Antibody mutations against 2-oxo-4-hydroxy-4-carboxy-5-ureidoimidazoline decarboxylase

An arginine flanked by aspartates near the N terminus is the most distinctive residue of this site on 2-oxo-4-hydroxy-4-carboxy-5-ureidoimidazoline decarboxylase from Gammaproteobacteria. The binder is an antibody Fv, numbered sequentially along each chain.

Target: MNDRDAALAQALREGNARYEARFGRVFLIRAKGRSGEEILQALHARLENSDAQEVRAALEQLREITLLRLEGVISE

Starting Fv: VH: QVQLQQSGAELMKPGASVKISCKATGYKFKFYDMEWVKQRPGHGLEWIGEILPYSGDANYNEKFKGKATFTADTSSNTAYMQLSSLTSEDSAVYYCARGNPSKKHHASYWGQGTSVTVSS VL: DIKMTQSPSSMYASLGERVTITCKASQDISNELSWFQQKPGKSPKTLIYRADNLEDGVPSRFSGSGSGQDYSLTISSLEYEDMGIYYCLQAYKYPFTFGSGTKLEIK

Predicted structure:
């Protein structure tokens, strides 16, 4: 892993730890179609949300993840 | 299409500072590292460092710490490099170049270059 | 810092010749190596990324190879437009470092 990728991985790991410490749950995001840099920005932005805002954001991402999984099953 | 348009040539006196701009179009500026490269005749290419515009996080070649400072303005899609305490060793062409996201760590798009000449 | 030893520093070749330029890294760089071409008065242009991947729009006579510490750029049949200076760059470890360049001239 090159240094830029390693730095990104470390930043994501640190951000996820901060997220879990603050909100008491793992960070959920639809990763398909997003770069690691885009995911990091989303993580940092969502860390600034209120608890109520973040519950809504997490549920929306869970909805997107679920819809992607259903699309894969239905297409078969 | 991706374009990187740099500011024009600069003629500077020793001890001054100069700020070079690099305006990006055609892509999501926030999410791609902007690379800065120095080219001096007889010295080839030198990597100065890079900045990720959304966070402002920068990684500098230690050789250029204290000499170069990167900033990025995401409202204007413009990256900047300031060179301080100019000497004749800073006379060069400076390039900005867009880095690619993870797994594509090369500069696929280059600005046209900015010539800085430091006269004695 | 990872030192990139590029050779030769300059060379002359004839049209249609096979040309090979090499870069040796001071340590393993896991194929995080790019090749660039710079024509007089122009910005560098990326030819090859990650050792052996041809950038879009680059003629197929260009190819990259190598692994570990040893990398090569090959032009299978030299054309007049290929004249210029060629650089390698390692992007494995900060600071990223260029080779010293190879000036390719047509005789």
């Amino acid at each position: 892993m090159n240094d830029r990728d390693a730095a990104l991985a470390q930043a994501l790991r640190e951000g996820n730890a901060r997220y879990e410490a603050r909100f008491g749950r793992v960070f959920l995001i639809r990763a398909k179609g997003r770069s690691g840099e885009e995911i990091l920005q989303a993580l940092h932005a969502r860390l600034e949300n209120s608890d109520a805002q973040e519950v809504r954001a997490a549920l929306e991402q869970l909805r997107e993840i679920t819809l992607l999984r259903l699309e894969g099953v239905i297409s078969e | 299409q991706v374009q990187l348009q740099q500011s024009g040539a600069e003629l500077m006196k020793p001890g001054a500072s100069v700020k070079i701009s690099c305006k990006a179009t055609g892509y999501k500026f926030k999410f791609y590292d902007m690379e800065w490269v120095k080219q001096r005749p007889g010295h080839g290419l030198e990597w100065i460092g890079e900045i990720l515009p959304y966070s402002g996080d920068a990684n500098y070649n230690e050789k250029f710490k204290g000499k170069a400072t990167f900033t990025a303005d995401t409202s204007s899609n413009t990256a900047y490099m300031q060179l301080s305490s100019l000497t004749s060793e800073d006379s060069a062409v400076y390039y900005c170049a867009r880095g690619n996201p993870s797994k594509k760590h090369h500069a696929s798009y280059w600005g046209q270059g900015t010539s800085v000449t430091v006269s004695s | 810092d990872i030192k990139m030893t590029q050779s030769p520093s300059s060379m002359y070749a004839s049209l249609g010749e096979r040309v090979t330029i090499t870069c040796k890294a001071s340590q393993d760089i896991s194929n995080e190596l790019s090749w660039f071409q710079q024509k007089p008065g122009k910005s560098p242009k990326t030819l090859i990324y990650r050792a052996d991947n041809l950038e879009d729009g680059v003629p197929s006579r260009f190819s990259g190879s190598g692994s570990g510490q040893d990398y090569s750029l090959t032009i299978s049949s030299l054309e007049y437009e290929d004249m210029g200076i060629y650089y390698c760059l390692q992007a494995y470890k900060y600071p990223f470092t260029f080779g010293s360049g190879t000036k390719l001239e047509i005789k």

All structures and outcomes here are computed, and none is measured in a lab. Each step mutates the parent, the best design so far, and is compared with it.

Step 1. Heavy-chain Y54R replaces a CDR-H2 tyrosine whose contacts are unknown, because the starting Fv has no reliable placement on the target. The mutation seems to diminish predicted affinity. The placement stays uncertain, so no contact explains the loss.

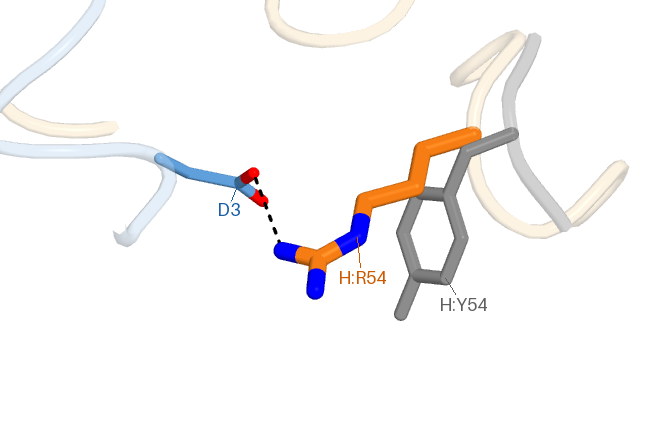
Heavy-chain Y54R near target Asp3, with the parent laid onto the new pose, the old side chain gray, the new one orange and the target blue. Dashes in these pictures mark polar contacts in a single prediction; the text goes by what most predictions agree on, which may be fewer bonds.

Step 2. Heavy-chain L52M puts a more flexible side chain into CDR-H2, again with no known prior contacts. Applied to the parent, it is predicted to be binding-neutral and is not kept. The methionine finds no consistent partner on the target.

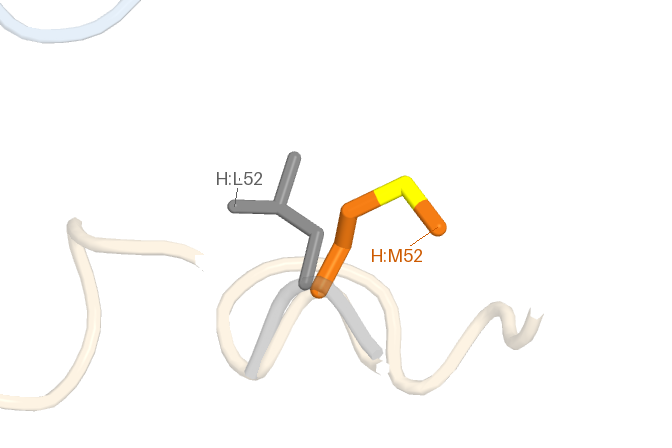
Heavy-chain L52M, with the parent laid onto the new pose and no target residue near enough to draw.

Step 3. Heavy-chain K30G/L52S shortens side chains in CDR-H1 and CDR-H2. Modelled binding goes down. Neither design docks convincingly, and the two effects cannot be separated.

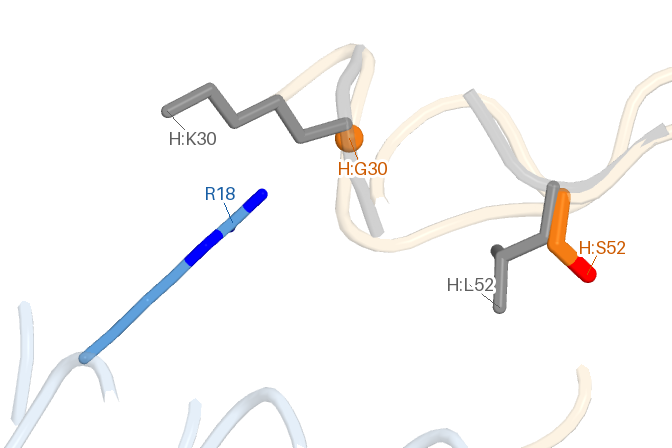
Heavy-chain K30G/L52S near target Arg18, with the parent laid onto the new pose.

Step 4. Heavy-chain H105Q puts an amide into CDR-H3, while light-chain Y94F removes a hydroxyl from CDR-L3. The pair seems to leave predicted affinity intact. The pose remains unresolved, and the parent stays.

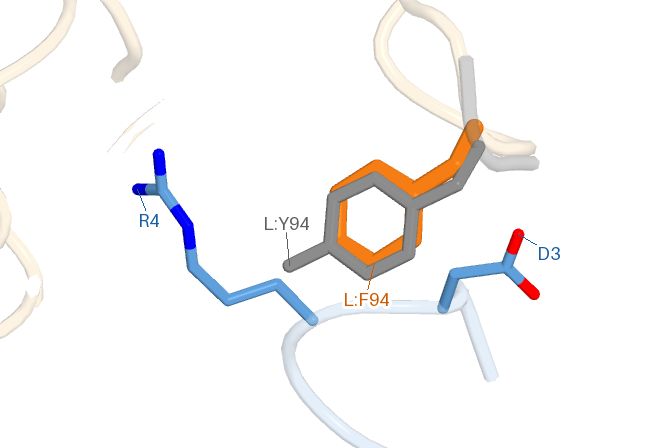
Light-chain Y94F beside target Asp3 and Arg4.

Step 5. Heavy-chain Y54E makes the CDR-H2 tyrosine an acid. Applied to the parent, it disfavors computed binding. Both charges now fare worse than tyrosine, suggesting a preference for an uncharged residue, though no dependable pose supports this.

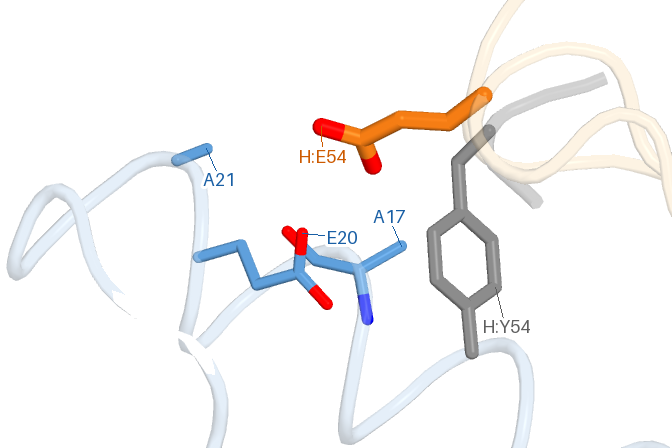
Heavy-chain Y54E near target Ala17, Glu20 and Ala21, with the parent laid onto the new pose.

Step 6. Light-chain E32W trades a CDR-L1 acid for a bulky aromatic. Predicted binding goes down. The structures are too uncertain to show whether lost charge or added bulk matters.

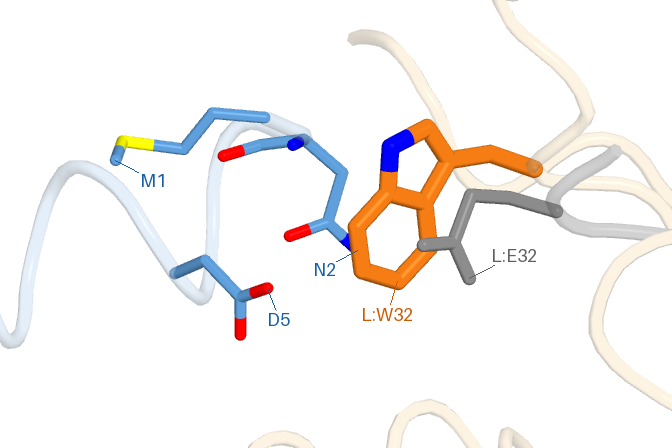
Light-chain E32W beside target Met1, Asn2 and Asp5.

Step 7. Light-chain Y92K replaces a CDR-L3 tyrosine with no established contacts. It seems to enhance predicted affinity, and this design becomes the parent. The Fv now takes a definite pose, with a backbone-to-backbone hydrogen bond between the lysine and target Asp3. A flexible, positive side chain may suit this acidic neighborhood better than a ring.

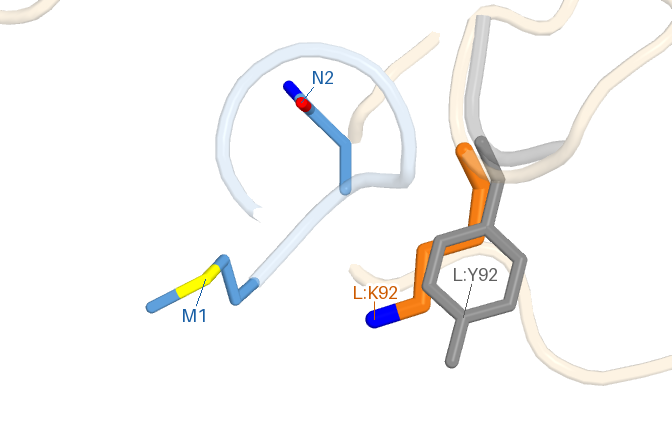
Light-chain Y92K beside target Met1 and Asn2.

Step 8. Heavy-chain F31L comes with light-chain E32R. The CDR-H1 phenylalanine rests against target Glu38 and Gln41, and the light-chain glutamate hydrogen-bonds to target Asn2. Applied to the parent, the pair strongly disfavors modelled binding. The pose becomes unreliable again. Losing the bond to Asn2 is a plausible cause, but this step isolates neither mutation.

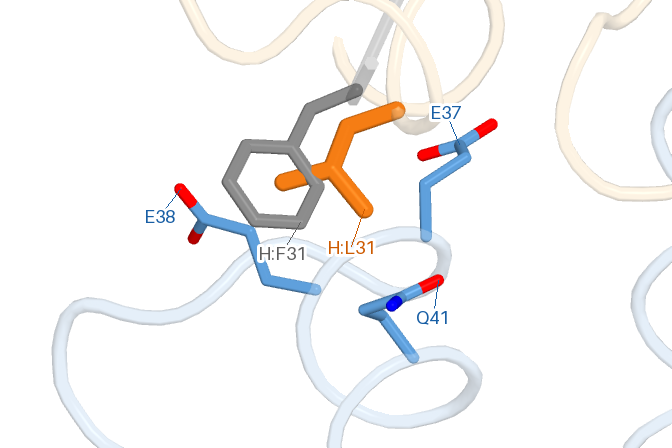
Heavy-chain F31L beside target Glu37, Glu38 and Gln41.

Step 9. Heavy-chain S102K in CDR-H3 and light-chain K92M replace residues whose backbones hydrogen-bond to target Glu37 and Asp3, respectively. Predicted binding stays put, as does the parent. The new lysine bonds to the target's Gly33 backbone and touches its Ser35. The methionine keeps the Asp3 bond and lies against target Met1 and Asn2. Other contacts appear, including a salt bridge from heavy-chain Lys104 to target Asp5, without evident net benefit.

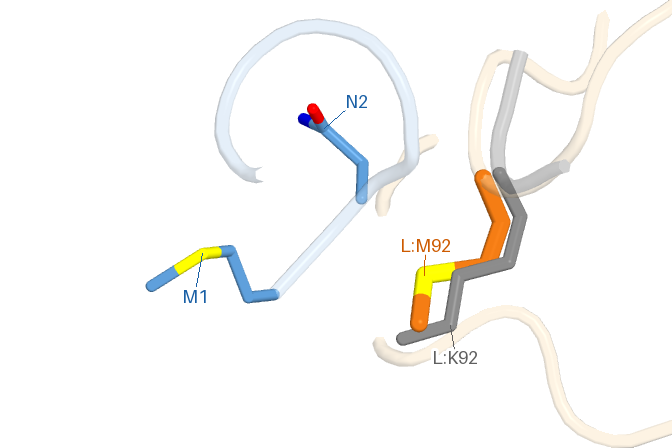
Light-chain K92M beside target Met1 and Asn2.

Step 10. Heavy-chain D33T/Y54L changes a CDR-H1 aspartate that forms a salt bridge with target Arg4 but sits near target Glu37, and a tyrosine lying on target Leu40, Gln41 and His44. The pair seems to enhance predicted affinity and is carried forward. Threonine only grazes Arg4, while leucine meets Glu37, Leu40 and Gln41. Relief of repulsion between the acids, a better fit against the helix, or both may be responsible.

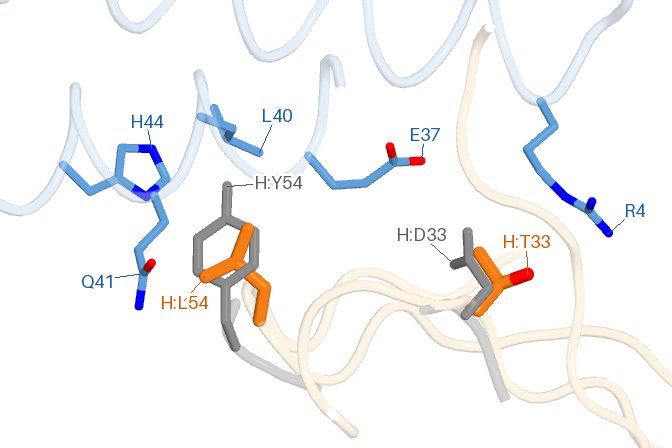
Heavy-chain D33T/Y54L with target Arg4, Glu37, Leu40, Gln41 and His44.

Step 11. Heavy-chain N59Y accompanies light-chain K92T. The CDR-H2 asparagine brushes target Ala7, and the lysine holds the backbone bond to target Asp3. Applied to the parent, the pair sharply disfavors computed binding. No trustworthy pose remains. The tyrosine might crowd the target, or the branched threonine might distort CDR-L3.

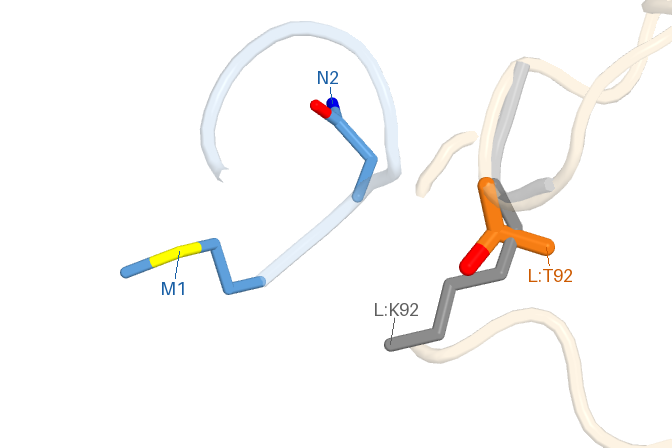
Light-chain K92T beside target Met1 and Asn2.

Step 12. Heavy-chain N100D adds a charge to a CDR-H3 residue whose backbone hydrogen-bonds to target Arg4. Expected binding goes down. The aspartate hardly reaches Arg4, and heavy-chain Ser102 loses its backbone bond to target Glu37. Another acid near this acidic surface may shift the loop.

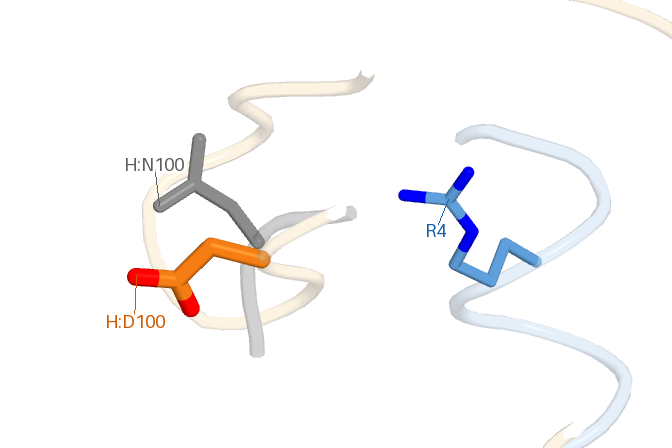
Heavy-chain N100D beside target Arg4.

Step 13. Heavy-chain F31L, this time alone, replaces a ring that now contacts target Glu37, Glu38 and Gln41. It seems to enhance modelled affinity and joins the parent. Leucine keeps the same partners, and heavy-chain Lys104 gains a hydrogen bond to the target's Gly33 backbone, so the smaller residue may let the loops settle. This points to light-chain E32R as the liability in step 8, although the parent has since changed.

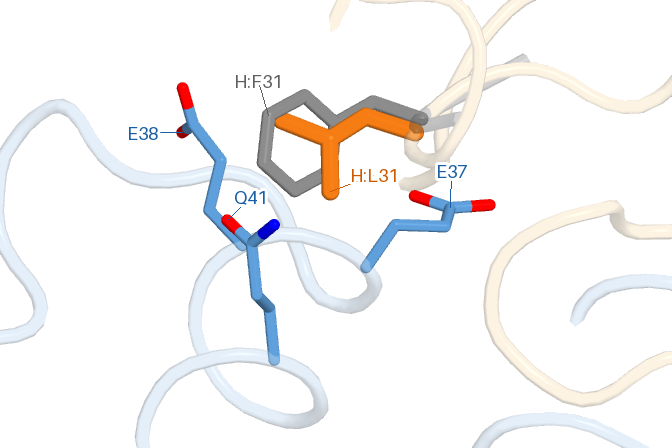
Heavy-chain F31L with target Glu37, Glu38 and Gln41.

Step 14. Heavy-chain T33D and light-chain K92Y restore starting residues where threonine skims target Arg4 and lysine bonds to the target's Asp3 backbone. Applied to the parent, they strongly disfavor predicted binding. Aspartate regains the Arg4 salt bridge but again sits near target Glu37. Tyrosine keeps the backbone bond and touches target Asn2. Heavy-chain Ser102 and Lys104 lose hydrogen bonds to target Asp5 and Gly33, suggesting that one or both reversions unsettle CDR-H3.

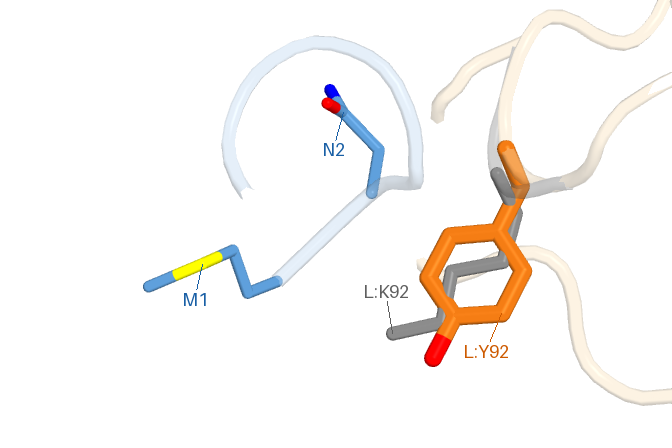
Light-chain K92Y beside target Met1 and Asn2.

Step 15. Light-chain F96L removes a CDR-L3 ring that presses against target Arg4. Computed binding goes down steeply. Leucine makes no lasting contact. Heavy-chain Thr33 now leans on Arg4, but CDR-H3 loses contacts with target Asp5, Gly33 and Ser35. The ring probably positions the arginine, perhaps through cation–π attraction, which leucine cannot offer.

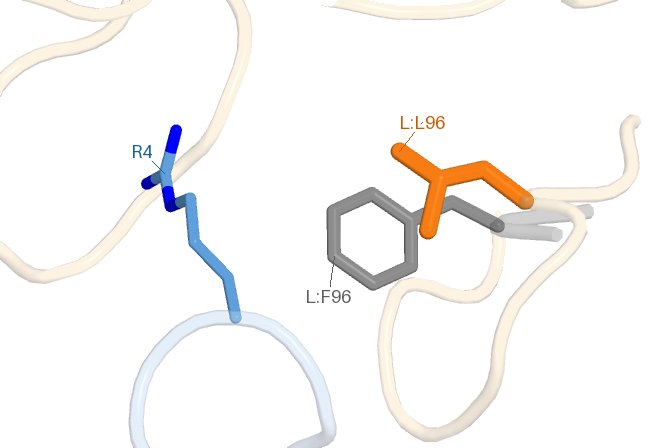
Light-chain F96L beside target Arg4.

Step 16. Heavy-chain L54Y returns tyrosine to where leucine rests on target Leu40 and Gln41. It seems to diminish predicted affinity greatly. Tyrosine contacts target Gln41 and His44 and hydrogen-bonds to the Gln41 backbone, but it leaves Leu40, and heavy-chain Leu31 loses target Glu37. The larger ring likely shifts the heavy chain on the helix, which supports a contribution from Y54L in step 10.

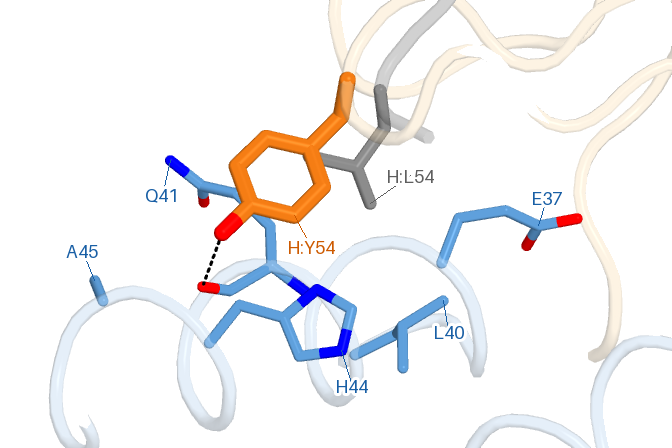
Heavy-chain L54Y with target Glu37, Leu40, Gln41, His44 and Ala45.

The best design comes from step 13 and carries heavy-chain F31L/D33T/Y54L and light-chain Y92K. Its predicted binding is far better than that of the starting Fv, although confidence in the interface is only moderate.

Final Fv: VH: QVQLQQSGAELMKPGASVKISCKATGYKFKLYTMEWVKQRPGHGLEWIGEILPLSGDANYNEKFKGKATFTADTSSNTAYMQLSSLTSEDSAVYYCARGNPSKKHHASYWGQGTSVTVSS VL: DIKMTQSPSSMYASLGERVTITCKASQDISNELSWFQQKPGKSPKTLIYRADNLEDGVPSRFSGSGSGQDYSLTISSLEYEDMGIYYCLQAKKYPFTFGSGTKLEIK

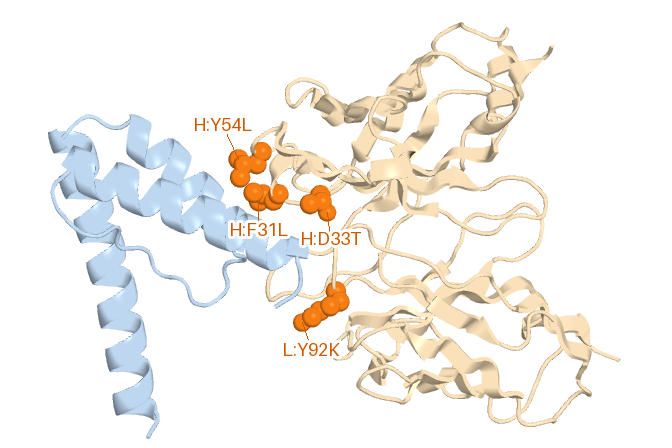
The final complex, with the target pale blue, the binder pale orange and side chains that differ from the start as orange spheres.

The predictions favor a binder that surrounds target Arg4 with an aromatic ring at light-chain 96 and salt bridges from heavy-chain Glu35 and Glu50, although no step tests these acids. Against the target helix from Glu37 to Gln41, they favor leucine over aromatics at heavy-chain 31 and 54, alongside heavy-chain Leu52.

At the target's N terminus, light-chain Glu32 bonds to target Asn2, while light-chain Lys92, Lys93 and Tyr94 hold target Asp3 through backbone bonds and a salt bridge from Lys93. A flexible residue appears to suit light-chain 92: lysine is preferred to tyrosine, and methionine is tolerated together with heavy-chain S102K. In CDR-H3, Ser102 links target Asp5 and Glu37, and Lys104 reaches the target's Gly33 loop and Glu38.

The predictions argue against charge at heavy-chain 54, an acid at heavy-chain 100 and possibly 33, and tryptophan or probably arginine at light-chain 32. They also disfavor gaining a local hydrogen bond or salt bridge when neighboring loops lose their hold.